# Side-chain changes in a nanobody designed against a SpoIIAA-like protein

The target was a SpoIIAA-like protein from Celeribacter, possibly one domain of a longer chain. Its site combined helical surface with an acidic loop.

Target sequence: MTVQTRIIDHGRLIFLRFTGVQTAASVETDIQNVRNLIGFRPDIPELVDLSDIIEDNIDYNGMRRLARIVNDQSLDSDFKKRIALYAPHESTFGSARMFSTLTELEEGNTVSQAFHTPEEALAWLGRPETRFEDLPDYDLIAAE

Starting nanobody (VHH) sequence: EVQLVESGGGLVQAGGSLRLSCVASGILSYDYPHAWYRQPPGNERDWVATILYDITESADSVKGRFTVSRDNAKNTLYLQMNSLEPEDTATYYCWDKKRKIWGQGTLVTVSS

This is the structural model for those sequences.
């Protein structure tokens, strides 16, 4: 298992943490399963923790498919869905920025943005916390 | 054994321009990102710009001043650097994400 996915804070935030070696296929499956979460709504913002990725082998076609999947999940939303990508390492940050650009180019109700720090990511999502450890239900995520 | 060789660095006055080249000894894969990074003196490498297919992204600090491009017939990645500032002084590296290889770097020094 190279992803943890959970709706937290009484349905107000979706948290995803990717770890290890990621492929386009593994990430696609994990992202597709987000809409299957109990309590999923298309407008719940997402916080994606990319800090523990060792490497990824995702190419252009993989990124395009991920962007389409993400936008399909938000099509029924009344508001643009926000996805904050926490990518503290420079090796990951550029890829996160490219994914955000591809998401903007695809049809949908999603906007995503990459951040180097938890404070910036949380602030962009409109959250009062400055550390992930302060999120509601974080102890359930950390137990993994 | 693909290698990346950067060139085009040098000393330039603030406000000036440089064009960096990164020549690969093998094919640059269209479907994987190719990027420029830079390492200022005494600091870690920072992401500068990425090209994937014909889509480009760049760091906020260089947006509007630096443009990444490539010529696949020549297996060459370019970085056009305009309106250079002293803060742009760094060793510039190209990065092939598919092969996970760096070039050896080219030094850019921007003087006041």
């Amino acid at each position: 298992m190279t992803v943890q996915t959970r709706i937290i804070d009484h349905g107000r935030l979706i948290f995803l943490r990717f770890t290890g070696v990621q492929t386009a296929a593994s990430v696609e499956t994990d992202i597709q399963n987000v809409r299957n979460l109990i309590g999923f709504r298309p407008d719940i913002p997402e916080l994606v923790d990319l800090s523990d990725i060792i490497e990824d082998n995702i190419d252009y076609n993989g990124m395009r498919r991920l962007a389409r999947i993400v936008n399909d999940q938000s099509l029924d939303s009344d508001f643009k869905k926000r996805i904050a990508l926490y990518a503290p390492h420079e090796s990951t940050f550029g890829s996160a920025r490219m994914f955000s650009t591809l998401t903007e180019l695809e049809e949908g109700n999603t906007v995503s943005q990459a951040f180097h720090t938890p404070e910036e990511a949380l602030a962009w999502l409109g959250r009062p916390e400055t550390r992930f450890e302060d999120l509601p239900d974080y102890d359930l995520i950390a137990a993994e | 054994e693909v290698q990346l060789v950067e060139s085009g660095g040098g000393l330039v006055q603030a406000g000036g321009s440089l064009r960096l080249s990164c020549v690969a000894s093998g094919i640059l894969s269209y479907d994987y990102p190719h990027a420029w990074y830079r390492q200022p003196p005494g600091n870690e490498r920072d992401w500068v710009a990425t090209i994937l297919y014909d889509i480009t992204e760049s760091a906020d600090s260089v947006k509007g001043r630096f443009t990444v491009s490539r010529d696949n017939a020549k297996n060459t990645l370019y970085l056009q650097m305009n309106s250079l500032e002293p803060e742009d002084t760094a060793t510039y590296y190209c990065w092939d994400k598919k092969r996970k290889i760096w070039g050896q770097g080219t030094l850019v020094t921007v003087s006041s």

The target's loop ran from Ile54 to Asp59, followed by helical Tyr60 and Met63. Further helical residues between Glu90 and Leu105 completed the site. Numbering is sequential along each chain and follows no antibody scheme. All structures, and each change's effect on binding, were computed rather than measured.

## 1. Serine 58 to tyrosine

The binder's Ser58, in CDR2, formed a hydrogen bond through its backbone with the target's Arg97. With tyrosine there, predicted affinity fell, and the starting design was retained. The mutant could not be placed reliably on the target, so the cause remained unclear.

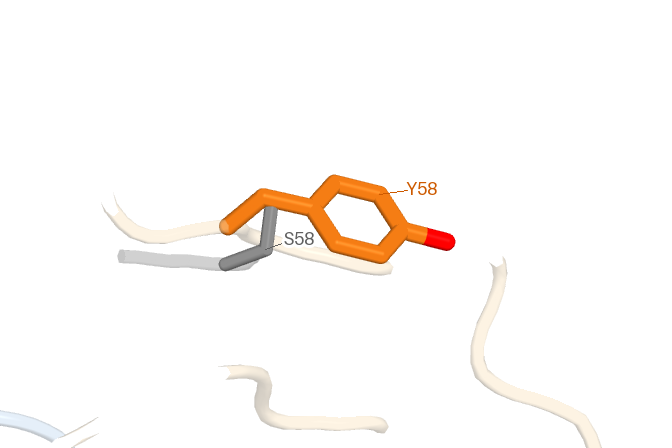
Serine 58 to tyrosine, with the old side chain in gray and the new in orange; target residues, otherwise blue, are too distant to appear. Only one of the repeated predictions is pictured each time, with dashes for its possible hydrogen bonds; the text goes by what most predictions agree on, which may be fewer bonds.

## 2. Proline 33 to isoleucine

Pro33 of CDR1 only grazed the target's Ile58 and Met63. The isoleucine mutant came out ahead in the prediction and became the best design so far. Ile33 rested against target Ser95, and binder Glu57 gained packing against target Arg97. Binder Asp31 no longer sat near the like-charged target Asp59, although binder Lys100 lost a hydrogen bond to target Asn57. The larger side chain may have filled space that proline left open.

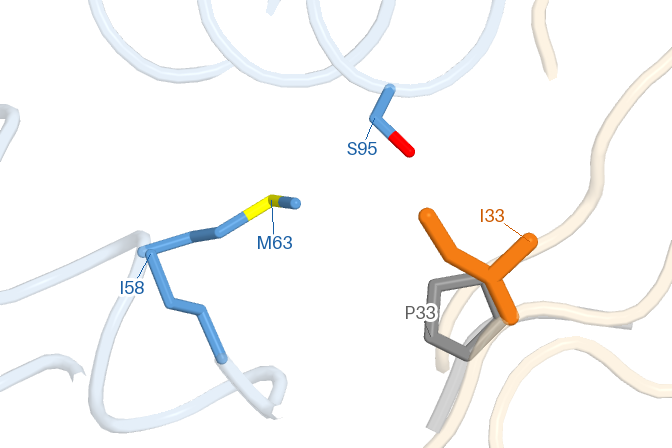
Proline 33 to isoleucine, with target Ile58, Met63 and Ser95.

## 3. Lysine 100 to arginine

In CDR3, Lys100 lay against the target's Glu55 and formed a salt bridge with it. Arginine left predicted affinity about level and was not adopted. The salt bridge persisted, suggesting that either positive side chain suited this acidic partner.

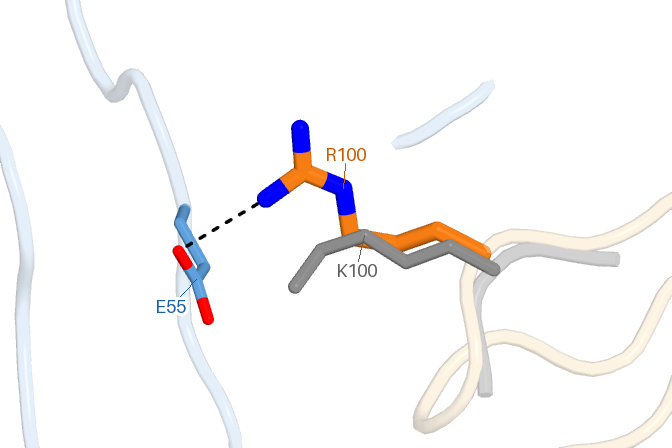
Lysine 100 to arginine, beside target Glu55.

## 4. Tyrosine 53 to lysine

Tyr53 of CDR2 leaned on the target's Tyr60. Predicted affinity rose with lysine, and the change was carried forward. Lys53 met the same residue, plausibly through its hydrocarbon stem. An aromatic ring thus seemed unnecessary, but the contacts did not explain the gain.

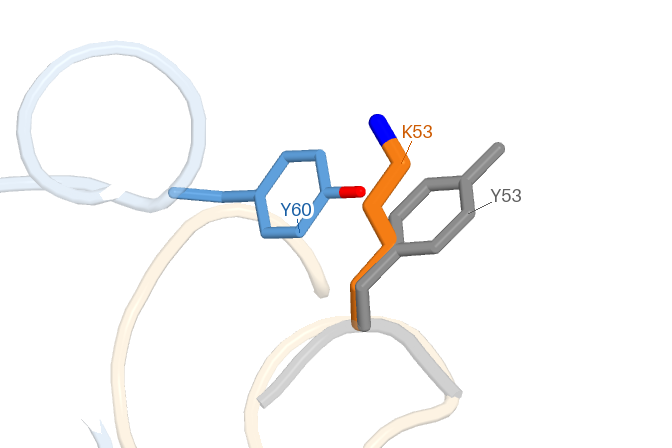
Tyrosine 53 to lysine, beside target Tyr60.

## 5. Lysine 97 to asparagine

The binder's Lys97, in CDR3, made a salt bridge with target Asp56 and a hydrogen bond with target Ser95. The asparagine mutant roughly tied with the best design so far in the prediction, so lysine stayed.

Asn97 scarcely reached the target, and binder Ser58 and Asp60 lost their polar links to target Arg97. Meanwhile, binder Ile33 gained contact with target Met63 and Met98, and binder Ile55 with target Leu105. Added hydrophobic packing may have offset the losses.

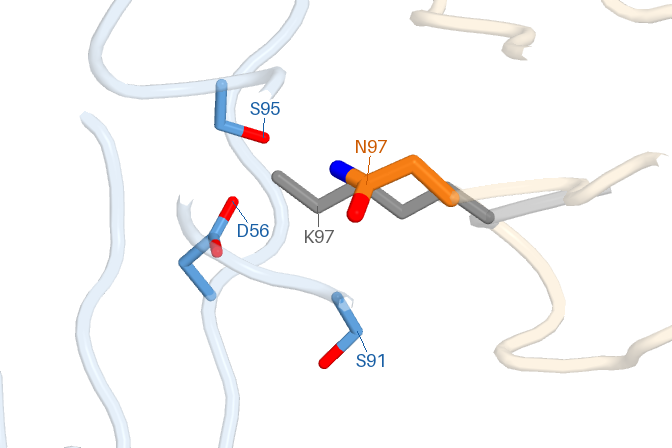
Lysine 97 to asparagine, with target Asp56, Ser91 and Ser95.

## 6. Aspartate 31 to asparagine

Asp31 of CDR1 shared a backbone-to-backbone hydrogen bond with the target's Tyr60. Predicted affinity hardly moved with asparagine, and aspartate was retained. The bond survived, as expected of one that involved neither side chain.

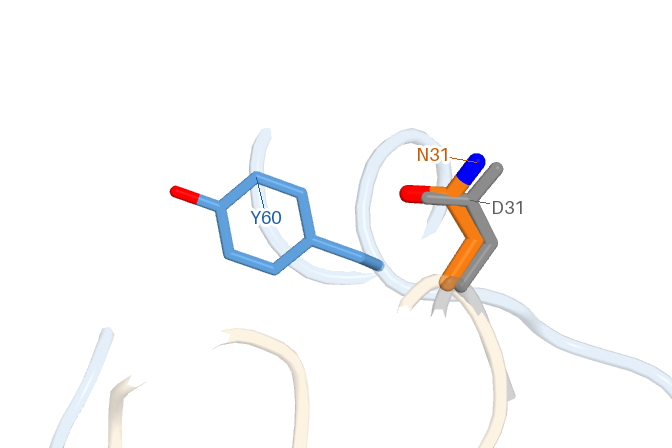
Aspartate 31 to asparagine, beside target Tyr60.

## 7. Aspartate 31 to asparagine and isoleucine 55 to valine

This mutant paired the same change at Asp31 with valine in place of CDR2's Ile55, which touched target Met98. It finished about even in the prediction, and neither change was kept. The backbone bond to target Tyr60 held, and Val55 contacted target Met98 and Leu102, while binder Glu57 lost its contact with Met98. These shifts may have cancelled out.

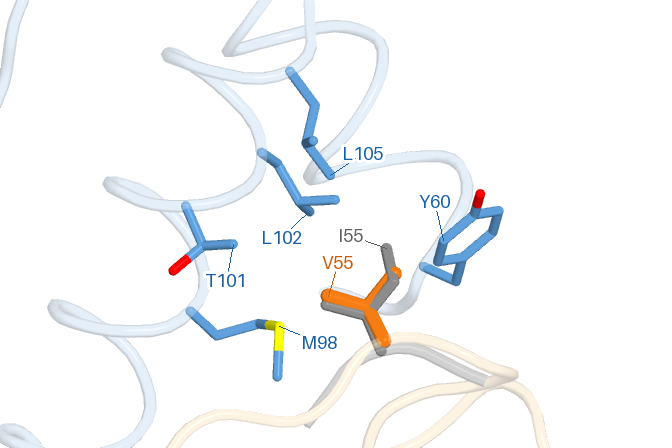
Isoleucine 55 to valine, with target Tyr60, Met98, Thr101, Leu102 and Leu105.

## 8. Tyrosine 32 to leucine

Tyr32 of CDR1 lay against the target's Asp59. On its replacement by leucine, predicted affinity fell sharply, and tyrosine stayed. No dependable model of the complex emerged. The flat ring may have supported the contact or the shape of CDR1 in a way that branched leucine could not.

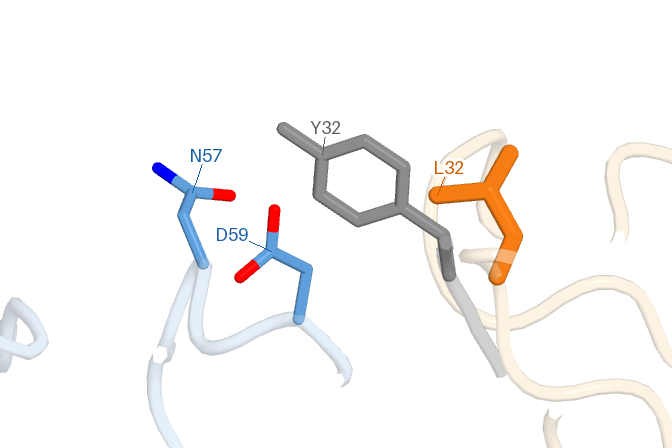
Tyrosine 32 to leucine, with target Asn57 and Asp59.

## 9. Glutamate 57 to alanine

The binder's Glu57, in CDR2, touched target Arg97, Met98 and Thr101, with a salt bridge to the arginine and a hydrogen bond to the threonine. Alanine came out ahead in the prediction and was carried forward.

Ala57 only brushed those residues, but binder Ile33 now reached target Met63, and binder Ile55 reached target Leu105. Binder Lys63 also no longer lay near the like-charged target Arg97. A small side chain may have let the hydrophobic surfaces settle together, and glutamate's bonds may not have repaid the cost of stripping water from its charge.

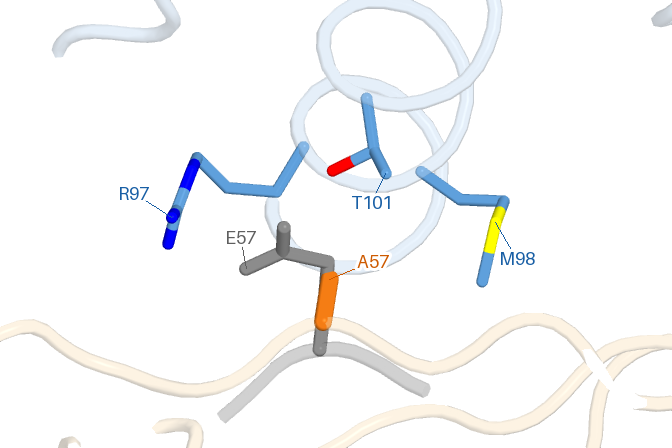
Glutamate 57 to alanine, with target Arg97, Met98 and Thr101.

## 10. Tyrosine 30 to serine and isoleucine 55 to valine

Tyr30 of CDR1 had no consistent partner on the target, whereas binder Ile55 now sat against target Met98, Leu102 and Leu105. With serine and valine in their places, predicted affinity rose, making this the best design so far. Ser30 also lacked a steady partner, and Val55 kept the same neighbours. The contacts offered no explanation, and neither change could be credited alone.

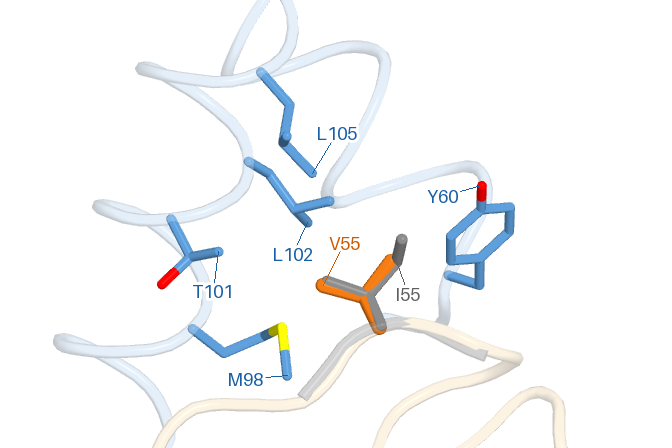
Isoleucine 55 to valine, with target residues including Met98, Leu102 and Leu105.

## 11. Leucine 52 to phenylalanine and valine 55 to tyrosine

In CDR2, Leu52 contacted target Tyr60, Met63 and Met98, while Val55 contacted target Met98, Leu102 and Leu105. The doubly aromatic mutant came out far behind in the prediction and was discarded. Its position on the target was uncertain. One or both rings were probably too bulky for this hydrophobic patch.

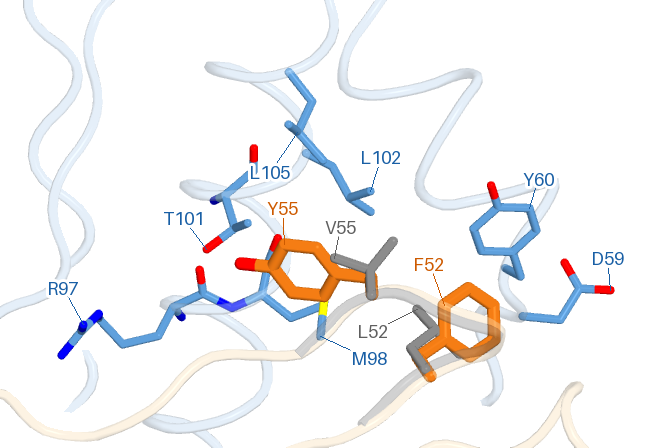
Leucine 52 to phenylalanine and valine 55 to tyrosine, overlaid on the earlier design's pose, with target residues including Tyr60, Met98, Leu102 and Leu105.

## 12. Lysine 100 to arginine

Binder Lys100 still rested on target Glu55 and paired with its charge. Arginine again made no clear difference to predicted affinity and was not kept. It preserved the salt bridge, which probably made the two residues interchangeable here.

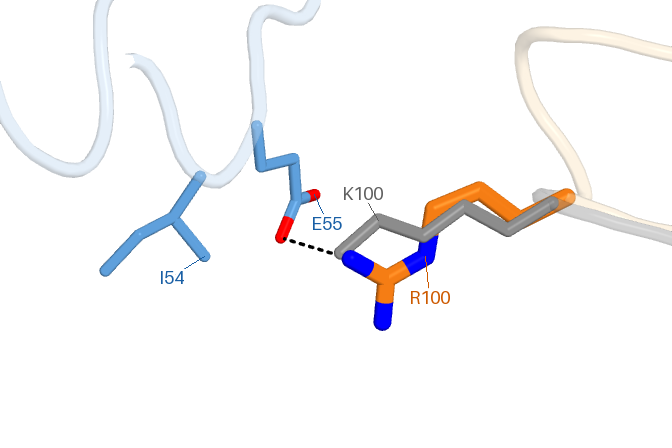
Lysine 100 to arginine, with target Ile54 and Glu55.

## 13. Lysine 97 to asparagine and lysine 100 to arginine

These CDR3 lysines formed salt bridges with target Asp56 and Glu55, respectively. When both were changed, predicted affinity rose, and the pair was carried forward.

Asn97 hydrogen-bonded to Asp56, and Arg100 lay against Glu55 without a salt bridge. Binder Tyr32 gained contact with target Ile58, binder Ile33 with target Met98, and binder Tyr37 bonded to the backbone of target Gly94. Binder Asp46 no longer sat near the like-charged target Glu90, though binder Trp47 and Asp60 lost polar links to target Glu90 and Arg97. Each change had been neutral alone, asparagine on an earlier design, so the gain may have reflected a resettling of the interface that depended on the combination or on intervening changes.

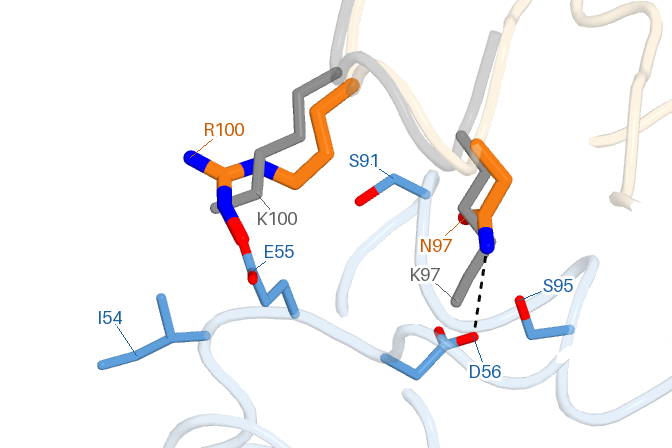
Lysine 97 to asparagine and lysine 100 to arginine, with target Ile54, Glu55, Asp56, Ser91 and Ser95.

## 14. Threonine 56 to leucine and alanine 57 to leucine

Thr56 and Ala57 of CDR2 both skimmed target Met98 and Thr101, and Ala57 also approached target Arg97. With leucine at both positions, predicted affinity fell steeply, and the mutant was dropped.

Leu56 found no lasting contact, while Leu57 pressed against Arg97, Met98 and Thr101. Binder Thr50, Leu52 and Val55 lost contact with target Met98, Met63 and Leu102, respectively. Bulk at position 57 may have wedged the surfaces apart, although an effect of Leu56 could not be excluded.

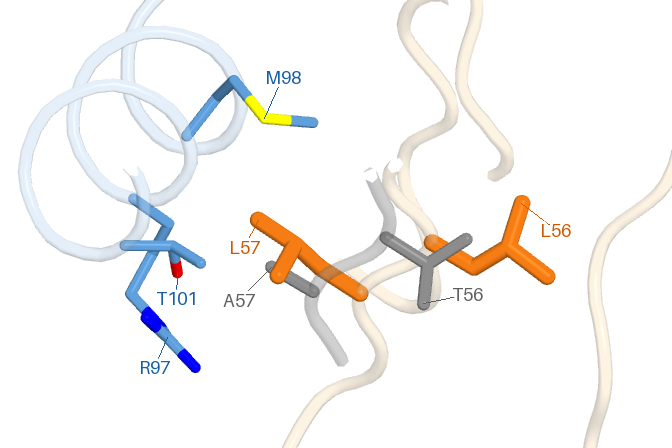
Threonine 56 and alanine 57 to leucine, with target Arg97, Met98 and Thr101.

## 15. Serine 58 to tyrosine

The backbone of binder Ser58 still bonded to target Arg97. This time tyrosine left predicted affinity essentially unchanged, and serine was retained. Tyr58 made only glancing contact with Arg97. The contrast with the first mutant suggested that tolerance of the ring depended on the rest of the binder.

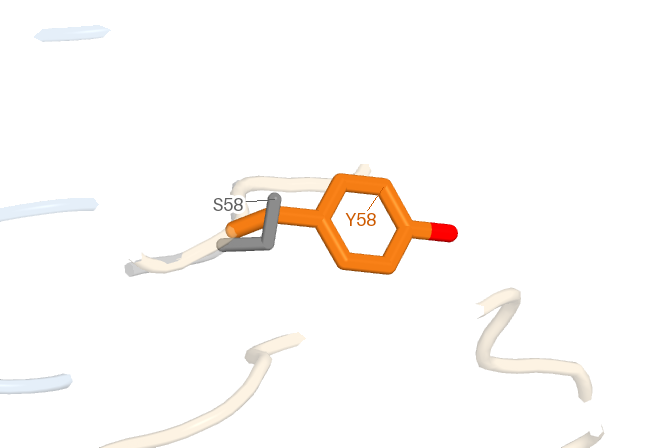
Serine 58 to tyrosine, with no target residue near enough to be shown.

## 16. Tryptophan 95 to leucine and arginine 100 to asparagine

In CDR3, Trp95 rested on target Ser91 and Arg100 on target Glu55. The double mutant came out behind in the prediction and was not adopted. Leu95 still met Ser91, but Asn100 left Glu55 and only grazed Ser91. Binder Asn97 gained a hydrogen bond to target Ser95, while binder Ile33 lost target Met63 and binder Arg45 lost its salt bridge to target Glu90. Removing the large ring, the positive charge near the acidic loop, or both may have been responsible.

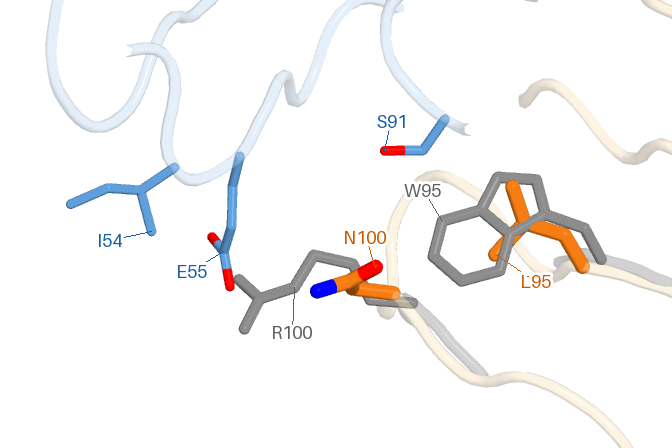
Tryptophan 95 to leucine and arginine 100 to asparagine, with target Ile54, Glu55 and Ser91.

## The final design and what the predictions favored

Mutant 13 was the best overall, coming out far ahead of the start in the prediction, with a confidently modelled interface. It differed from the start by Ser30, Ile33, Lys53, Val55, Ala57, Asn97 and Arg100.

Final sequence: EVQLVESGGGLVQAGGSLRLSCVASGILSSDYIHAWYRQPPGNERDWVATILKDVTASADSVKGRFTVSRDNAKNTLYLQMNSLEPEDTATYYCWDNKRRIWGQGTLVTVSS

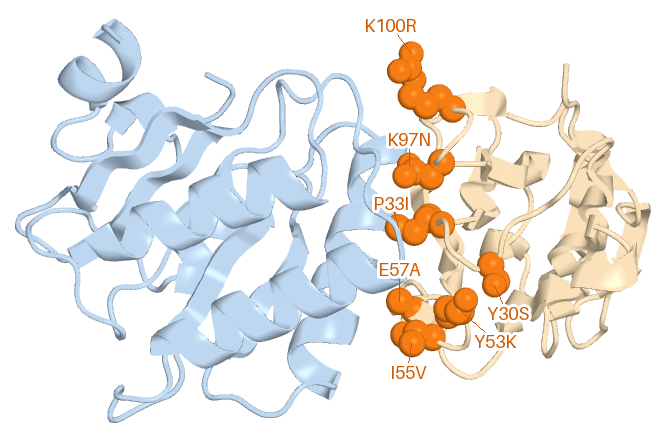
The final complex, with the target in pale blue, the binder in pale orange and the changed side chains as orange spheres.

The predictions favored medium-sized aliphatic side chains at binder positions 33, 52 and 55, covering target Met98 and its neighbours Tyr60, Met63, Leu102 and Leu105. Alongside them, they preferred a small alanine at 57, even at the cost of a salt bridge, and lysine over tyrosine at 53. Facing the target's acidic loop, they favored tyrosine at 32 and a polar asparagine at 97 paired with a positive arginine at 100. The binder's Tyr37, Arg45, Trp47 and Trp102, which were never varied, and its Trp95 covered the target helix from Glu90 to Arg97, while positions 31 and 58 contributed backbone hydrogen bonds.

The predictions argued most strongly against leucine at 32 and against added bulk in CDR2, whether as paired aromatic rings at 52 and 55 or paired leucines at 56 and 57. They also disfavored giving up Trp95 and Arg100 together.